How can a small protein cover exposed aromatic side chains while also satisfying the charged and polar groups around them? That is the problem posed by this site on a BLUF domain-containing protein from Flavobacteriaceae, where a helix and its neighbouring loops mix both kinds of chemistry.

Target sequence: MYSIIYRSVAVPNFSKFDIYQMLSKARSFNNDNDITGCLLYHNNEFVQLLEGEKEKINSLFDNIKKDKRHEKIQTLDEMEISERIFIDWDMAYHDFSDNTSVPHEKMRQIDAIFDKSSAFTKPSRLSMDFFKNVNQILFKKS

Starting minibinder, 71 residues: MSEKERYTERMLKVVKEKFGIEVSREDMEEVVKIFREHPINYPRDELEYYFQAEVVLELAEKIRKEREEKQ

Folding the sequences together gives this model.
């Protein structure tokens, strides 16, 4: 099984409805192709993790790179994985623009790392650990 | 109660709880119609409801502005 983590910059005036429409489309595709993942948004930047079969992940990422709604796409990590982080999520989503509703020490650490997202230029276990922490804090309670 | 009606009721509640804003049922029903024309997007948990509430408020404001501009 394969995973890719990437970052990008959304075009100006990218609305919440635009994000909703993008998520709806991504979730439909991911459900049909047994893909799971997480999309994070903050200050006009995306960071996304995708998990699934390698050929399907690569095909999806090729389409993502052609999407004109973002630019400056940068792969942060690619690897073979033994298990999914977001097994129950066609696409988990969180916008870090207002984190006052999620008061947690780990969230402050995640926010600090996200604000320094340019630091994800090297493949590392830190990128996977970042998403493991995000899942633990925001999505594992269900 | 239909699934659409249940979503509308829940969303009216979430919008008020999260943002302190009351959206009219008529406006919410119009927004929900647009919002639900996209495939498979029912909220799985409370965070997803909050995200969708933000989208609802954005659309409701857009609808209100369009009404005012057509006077």
């Amino acid at each position: 099984m394969y995973s890719i983590i990437y970052r990008s910059v959304a075009v100006p005036n990218f609305s919440k409805f635009d994000i909703y429409q993008m998520l709806s489309k991504a979730r439909s595709f991911n459900n049909d192709n047994d893909i799971t993942g997480c999309l994070l948004y903050h200050n006009n930047e995306f960071v996304q993790l995708l998990e699934g079969e390698k050929e399907k992940i690569n095909s999806l990422f090729d389409n993502i790179k052609k999407d004109k709604r973002h630019e400056k796409i940068q792969t942060l990590d690619e690897m073979e994985i033994s298990e999914r982080i977001f097994i129950d999520w066609d696409m988990a989503y969180h916008d870090f623009s207002d984190n006052t509703s999620v008061p947690h020490e780990k969230m402050r650490q995640i926010d600090a790392i996200f604000d320094k997202s340019s630091a994800f230029t090297k493949p590392s276990r830190l990128s996977m650990d970042f998403f493991k922490n995000v899942n633990q804090i925001l999505f594992k309670k269900s | 109660m239909s699934e659409k009606e249940r979503y509308t009721e829940r969303m009216l509640k979430v919008v008020k709880e999260k943002f302190g804003i009351e959206v009219s049922r008529e406006d919410m029903e119009e927004v929900v119609k647009i919002f639900r024309e996209h495939p498979i997007n029912y909220p799985r948990d409370e965070l997803e409801y909050y995200f969708q509430a933000e989208v609802v408020l954005e659309l409701a404001e857009k609808i209100r502005k369009e009404r005012e501009e057509k006077q």

All structures and binding effects described here are computed, and none is measured. Each variant mutates the baseline, meaning the best binder so far, and is compared with it.

## Variant 1: Phe35Lys

Problem: Phe35, in the binder's second helix, rests against target Tyr20. If Phe35Lys is made, is the predicted binding stronger or weaker?

Solution: Much weaker. The variant has no reliably placed complex. A charged lysine is probably a poor substitute for a nonpolar surface against the tyrosine ring.

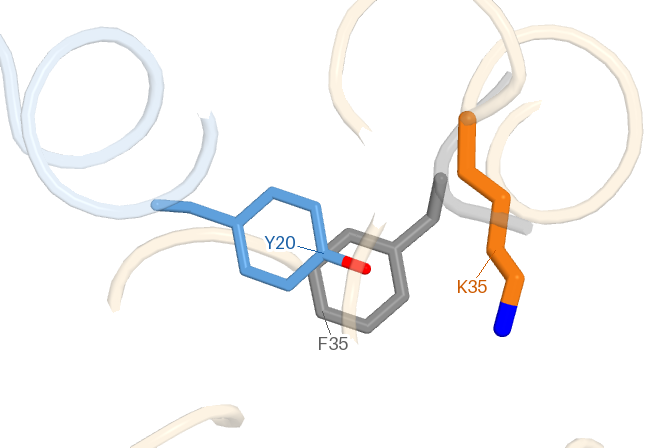
Phe35Lys is laid onto the earlier pose, with the old side chain gray, the new one orange and target Tyr20 blue. These views use one predicted model apiece and draw its polar contacts as dashes; only those that persist from model to model count as bonds in the text.

## Variant 2: Tyr49Trp

Problem: Tyr49, in the binder's third helix, makes no lasting contact with the target. Is complex formation predicted to be favoured or disfavoured by Tyr49Trp?

Solution: Strongly favoured, and Trp49 joins the baseline. It makes no lasting contact either, but binder His38 gains backbone hydrogen bonds with target Tyr20 and Ser24, and binder Ile40 meets target Arg27. The larger ring may act indirectly by settling the binder's loop.

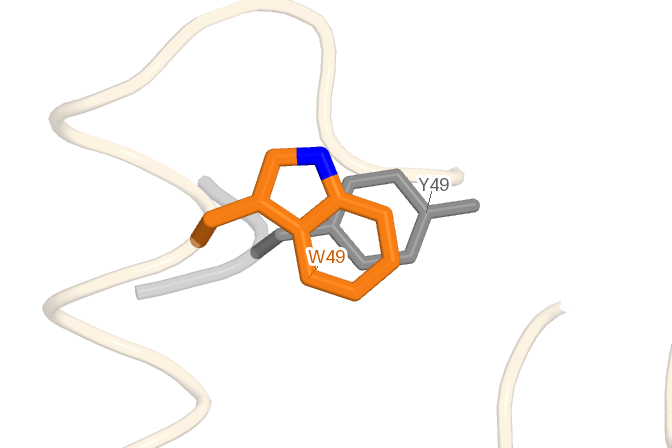
Tyr49Trp is shown with no target residue near enough to draw.

## Variant 3: His38Ser and Phe51Ile

Problem: His38, in the binder's loop, touches target Phe17 and hydrogen-bonds with Tyr20, Gln21 and Ser24. Binder Phe51, in the third helix, lies against target Ile19, Tyr20, Leu23 and Tyr93. Are His38Ser and Phe51Ile together favourable or unfavourable for binding?

Solution: Very unfavourable in the prediction, which finds no dependable binding mode. Both replacements are smaller and probably leave gaps, though their effects cannot be separated.

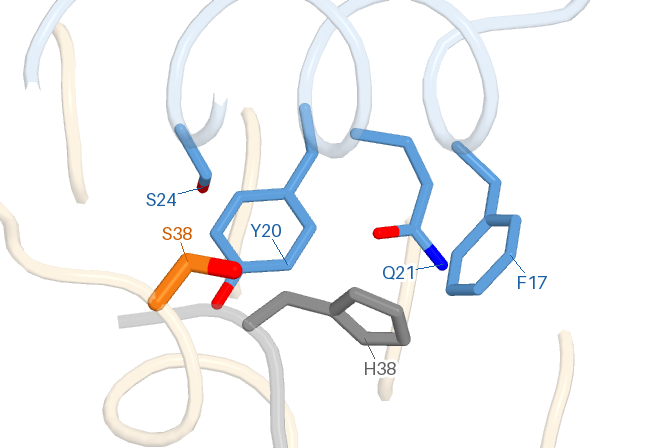
His38Ser is shown with target Phe17, Tyr20, Gln21 and Ser24.

## Variant 4: Phe35Met and Pro39Asp

Problem: Binder Phe35 touches target Tyr20, and the backbone of Pro39, in the binder's loop, hydrogen-bonds to target Ser24. Suppose Phe35Met and Pro39Asp are introduced. What happens to binding?

Solution: It is predicted to weaken sharply, with no convincing complex. Losing proline's rigidity could loosen the loop, but this pair alone cannot show which mutation is responsible.

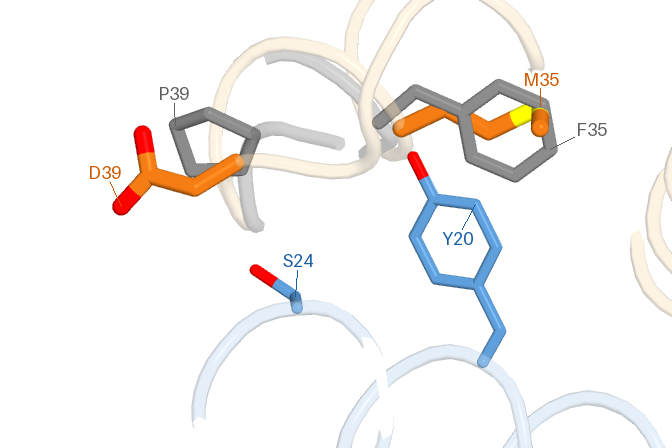
Phe35Met and Pro39Asp are laid onto the earlier pose beside target Tyr20 and Ser24.

## Variant 5: Lys18Arg

Problem: Lys18, in the binder's first helix, leans on target Ser101. What would you expect Lys18Arg to do to binding strength, if anything?

Solution: Weaken it greatly, according to the prediction, which leaves the binder's placement uncertain. The charge is unchanged, so arginine's broader tip may fit poorly beside this target loop, although the contacts do not establish that.

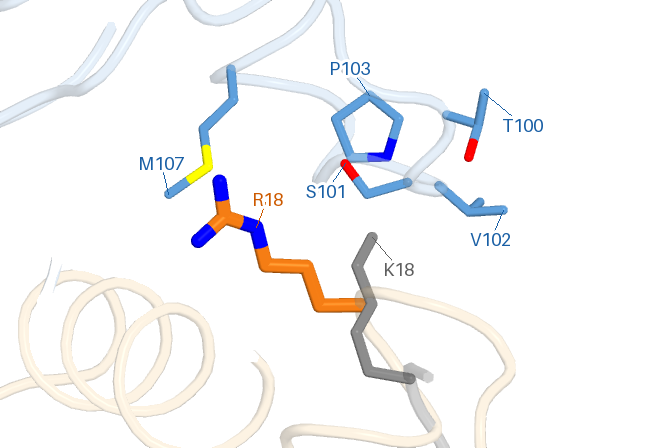
Lys18Arg is shown with target Thr100, Ser101, Val102, Pro103 and Met107.

## Variant 6: Phe35Met and Phe51Gln

Problem: Binder Phe35 and Phe51 both touch target Tyr20, and Phe51 also reaches target Ile19, Leu23 and Tyr93. Would a variant with Phe35Met and Phe51Gln bind more weakly than the baseline, or more strongly?

Solution: Far more weakly, as modelled, and no trustworthy arrangement emerges. Glutamine's polar amide seems ill suited to the hydrophobic patch, but again two changes arrive together.

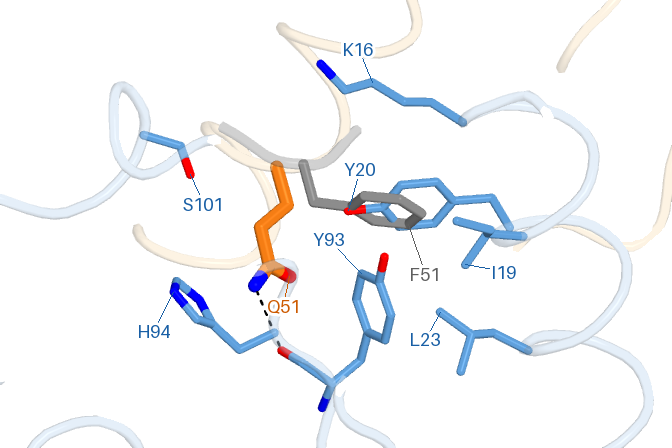
Phe51Gln is shown among target residues including Ile19, Tyr20, Leu23 and Tyr93.

## Variant 7: Phe35Met

Problem: The baseline still has Phe35 against target Tyr20. If Phe35Met is made alone, is the result a stronger or weaker binder?

Solution: Stronger by prediction, so Met35 is carried forward. It keeps the Tyr20 contact and adds a backbone hydrogen bond to that residue. Binder Gln52 also meets Tyr20, while binder Leu47 loses its packing against target Leu138. A flexible, nonpolar chain may accommodate the ring better. This points to Pro39Asp and Phe51Gln as the likely causes of the earlier paired losses.

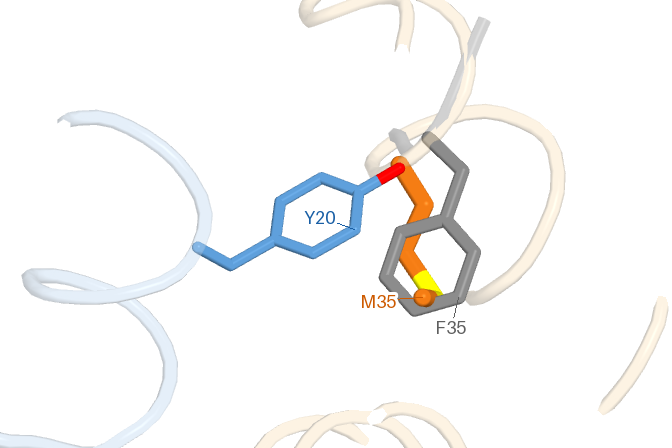
Phe35Met is shown beside target Tyr20.

## Variant 8: Leu47Ser and Glu48Lys

Problem: In the binder's third helix, Leu47 grazes target His94, Ser101 and Leu138. Its neighbour Glu48 forms a salt bridge with target Arg27 and touches Trp89. Do Leu47Ser and Glu48Lys favour or disfavour complex formation?

Solution: They strongly disfavour it in the model, which cannot place the binder with confidence. Lysine would be expected to repel Arg27, and losing leucine's nonpolar bulk may add to the cost.

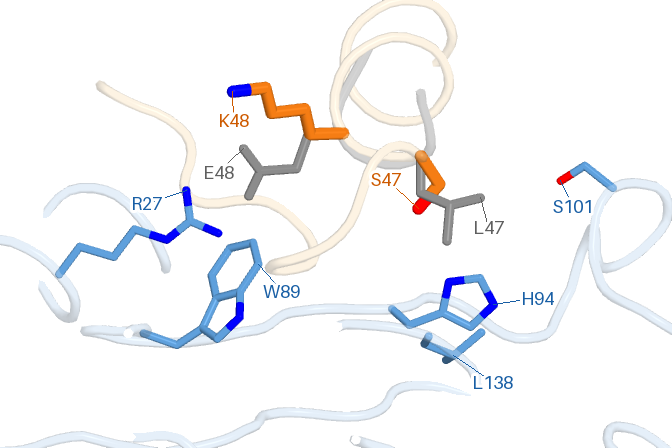
Leu47Ser and Glu48Lys are laid onto the earlier pose near target Arg27, Trp89, His94, Ser101 and Leu138.

## Variant 9: Ile40Val and Asp45Asn

Problem: In the binder's loop, Ile40 contacts target Tyr20, Leu23 and Arg27, while binder Asp45 just brushes target Trp89. Are Ile40Val and Asp45Asn favourable or unfavourable for binding?

Solution: Favourable, as computed, and both enter the baseline. Val40 sits against target Ser24 and Arg27, and Asn45 against Trp89. Binder His38 shifts toward target Ser24, giving up its Phe17 contact and its hydrogen bonds to Tyr20 and Gln21, and binder Lys18 settles on target Ser101. A smaller side chain and a neutral amide may seat the loop better, but neither can take the credit alone.

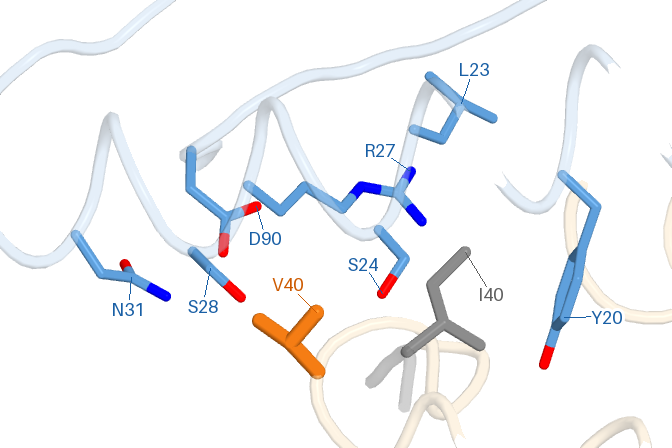
Ile40Val is shown with target residues including Tyr20, Leu23, Ser24 and Arg27.

## Variant 10: Glu48Leu

Problem: Binder Glu48 pairs with target Arg27 and lies against Trp89. Suppose Glu48Leu is introduced. What happens to binding?

Solution: It is expected to weaken greatly. Leucine keeps the Trp89 contact but cannot form the salt bridge, and binder Lys18 loses hold of target Thr100 and Ser101. Nonpolar contact apparently cannot replace the negative charge.

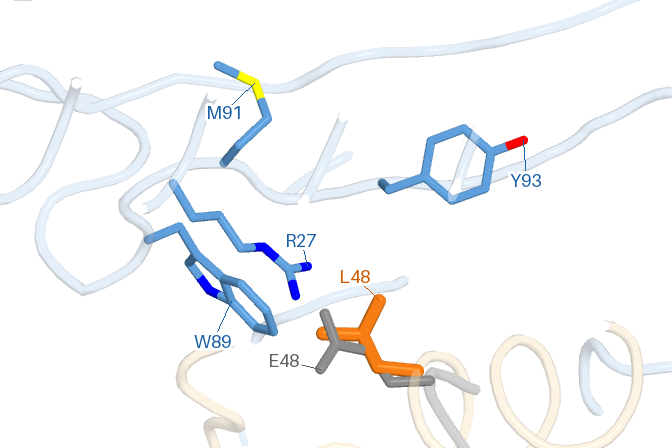
Glu48Leu is shown with target Arg27, Trp89, Met91 and Tyr93.

## Variant 11: Phe51Val

Problem: Binder Phe51 now covers target Ile19, Tyr20 and Tyr93. What, if anything, would you expect Phe51Val to do to binding?

Solution: The prediction is a large weakening, with no well-defined complex. Valine is hydrophobic but short, so the patch probably needs the reach and flat face of a ring.

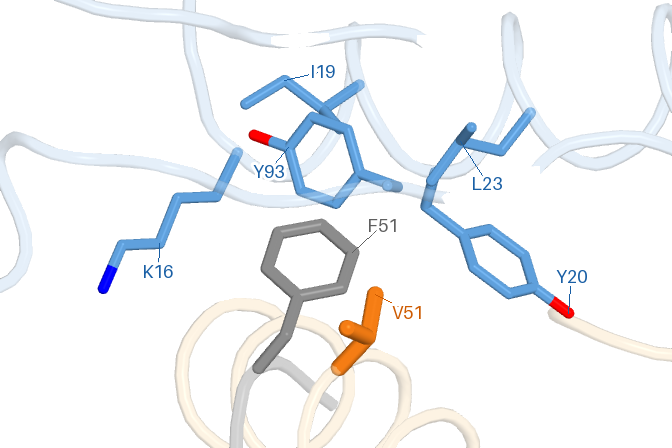
Phe51Val is shown with target Lys16, Ile19, Tyr20, Leu23 and Tyr93.

## Variant 12: Glu58Arg

Problem: Glu58, in the binder's third helix, touches target Lys16 and hydrogen-bonds to the backbone of Lys16 and Phe17. Would the Glu58Arg variant bind more weakly than the baseline, or more strongly?

Solution: Much more weakly in the prediction, and its position on the target is unresolved. Glutamate likely caps the free backbone NH groups at the start of the target helix. Arginine's side chain cannot accept those hydrogen bonds.

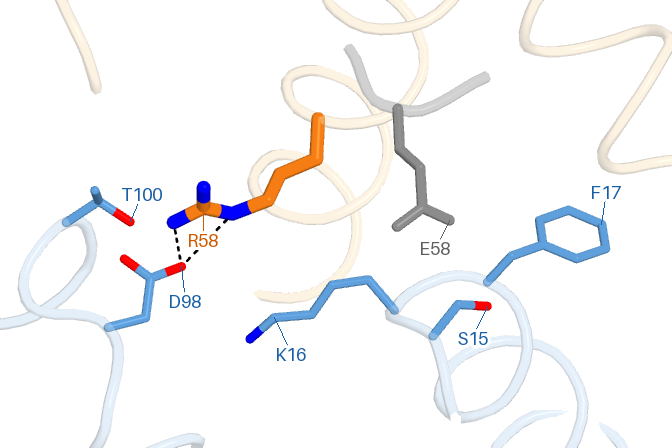
Glu58Arg is shown with target Ser15, Lys16, Phe17, Asp98 and Thr100.

## Variant 13: Arg36Gly

Problem: Arg36, in the binder's second helix, only skims target Tyr20. If Arg36Gly is made, is the predicted binding stronger or weaker?

Solution: Weaker. Glycine's contact with Tyr20 is also marginal, while binder Asn41 moves a hydrogen bond from the backbone of target Ser24 to its side chain. These contacts explain little, and glycine may simply destabilize the helix.

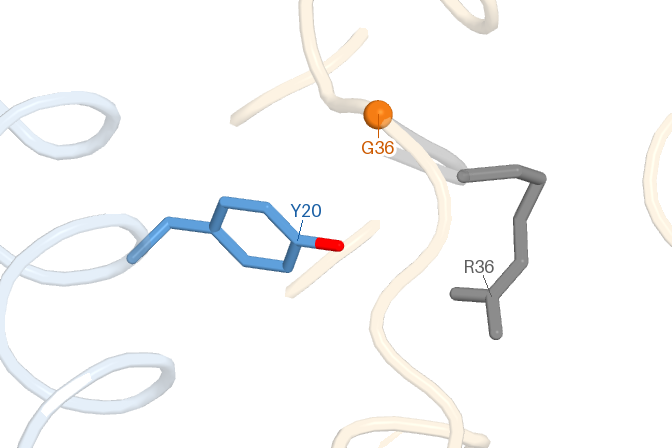
Arg36Gly is shown near target Tyr20.

## Variant 14: Gln52Ile

Problem: Gln52, in the binder's third helix, flanks target Tyr20. Is complex formation favoured or disfavoured by Gln52Ile?

Solution: Heavily disfavoured, as computed. Isoleucine still touches Tyr20, but binder Lys18 leaves target Thr100 and Ser101, and binder His38 trades a hydrogen bond to target Ser24 for bonds to Tyr20 and Gln21. The branched side chain may alter how the whole binder sits.

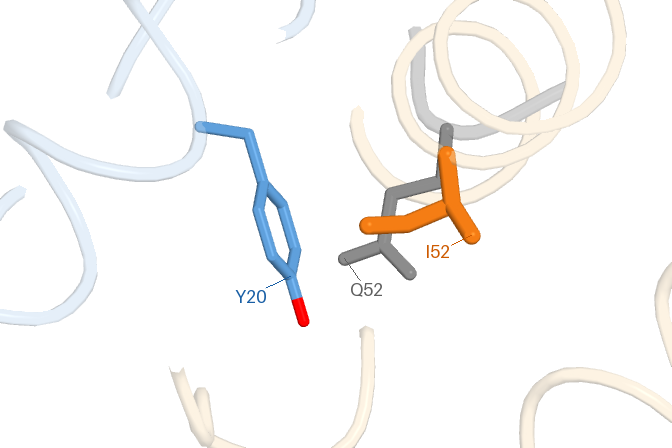
Gln52Ile is shown beside target Tyr20.

## Variant 15: Met35Gly and Phe51Ile

Problem: Binder Met35 meets target Tyr20 through packing and a backbone hydrogen bond, and binder Phe51 contacts target Ile19, Tyr20 and Tyr93. Are Met35Gly and Phe51Ile favourable or unfavourable together?

Solution: Highly unfavourable in the model, with no credible docking. Both remove bulk around Tyr20 and probably leave it poorly covered, though each mutation's share is unknown.

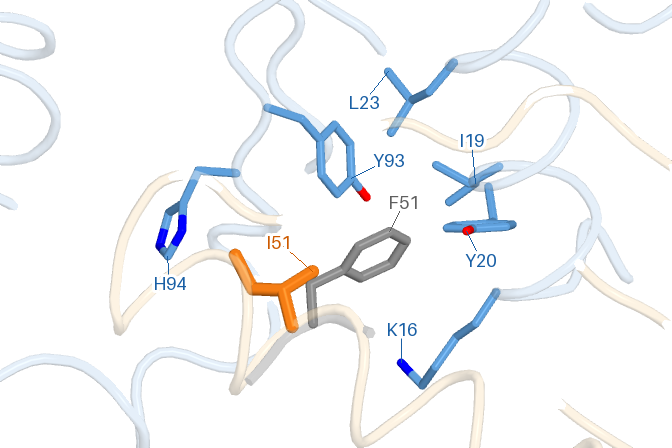
Phe51Ile is shown among target residues including Ile19, Tyr20, Leu23 and Tyr93.

## Variant 16: Leu59Phe

Problem: Leu59, in the binder's third helix, rests on target Phe17. Suppose Leu59Phe is introduced. What happens to binding?

Solution: Predicted binding falls steeply. The new ring still touches Phe17, but binder His38 loses packing with target Tyr20 and a hydrogen bond to Ser24, and binder Val40 leaves Ser24. The extra bulk may tilt the binder, at a cost that new contacts elsewhere do not repay.

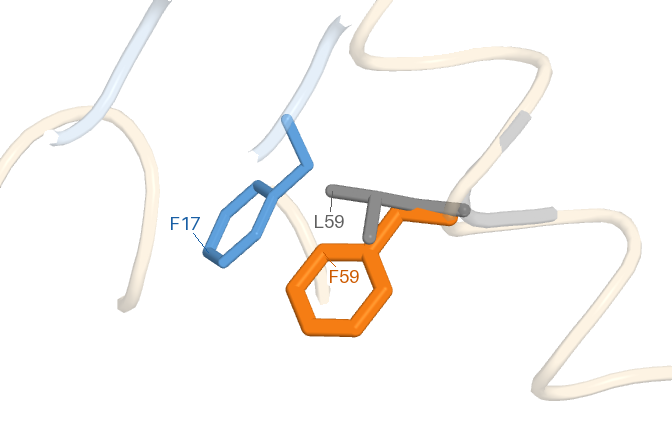
Leu59Phe is shown beside target Phe17.

## Variant 17: Val40Leu and Tyr50Asn

Problem: Binder Val40 touches target Ser24 and Arg27, and Tyr50, in the binder's third helix, touches target Ser101. What would you expect Val40Leu and Tyr50Asn to do to binding?

Solution: Weaken it, by prediction. Leu40 additionally reaches target Tyr20 and Leu23, and Asn50 hydrogen-bonds to the Ser101 backbone. However, binder Lys18 and His38 lose hydrogen bonds to target Thr100 and Ser24, respectively. The losses may outweigh the gains, and either mutation could be responsible.

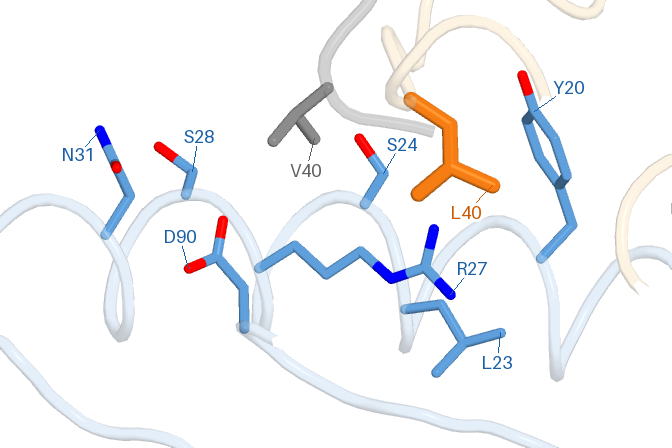
Val40Leu is shown with target residues including Tyr20, Leu23, Ser24 and Arg27.

## Variant 18: Asn41Lys

Problem: Asn41, in the binder's loop, nestles against target Tyr20 and Ser24, hydrogen-bonding to their backbones and to Arg27. Would the Asn41Lys variant bind more weakly than the baseline, or more strongly?

Solution: Far more weakly, as modelled. Lysine forms a salt bridge with target Asp90 but abandons asparagine's contacts, and binder Val40 parts from target Arg27. The charge pair probably cannot replace the short amide's close-fitting network.

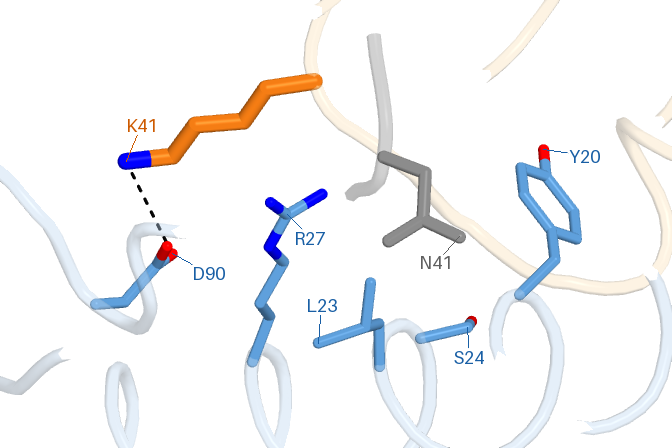
Asn41Lys is shown with target Tyr20, Leu23, Ser24, Arg27 and Asp90.

## What the target wants

The best design carries Phe35Met, Ile40Val, Asp45Asn and Tyr49Trp. It is predicted to bind far better than the start, through a confidently modelled interface.

Final sequence: MSEKERYTERMLKVVKEKFGIEVSREDMEEVVKIMREHPVNYPRNELEWYFQAEVVLELAEKIRKEREEKQ

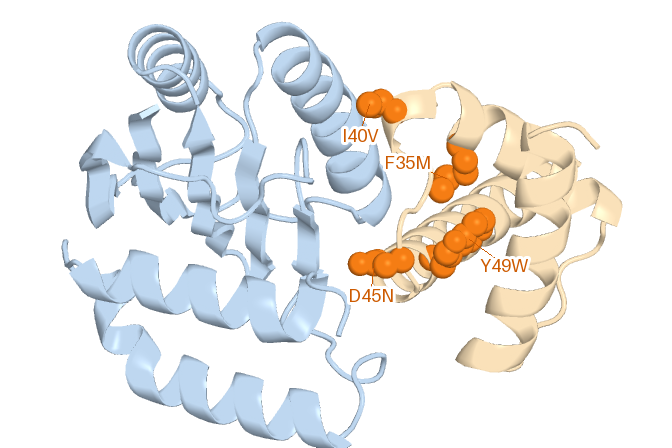
The final complex shows the target in pale blue and the binder in pale orange, with mutated side chains as orange spheres.

The predictions favor a binder that covers the target's hydrophobic surface with closely fitted side chains: aromatic Phe51 over target Ile19, Tyr20 and Tyr93, flexible Met35 and Gln52 beside target Tyr20, and Leu59 on target Phe17. Around this centre they favor specific polar partners: Glu48 for target Arg27, Glu58 for the backbone at the start of the target helix, Asn41 for target Tyr20, Ser24 and Arg27, and Lys18 for target Thr100 and Ser101. They also favor Val40 with Asn45 in the binder's loop, and Trp49 behind the interface.

The changes to avoid in the binder, on these predictions, are shrinking position 51, putting lysine at 35 or 41, removing the negative charge at 48 or reversing it at 58, and probably replacing Pro39. Even modest-looking choices, such as arginine at 18, glycine at 36, isoleucine at 52 or phenylalanine at 59, lower the predicted binding.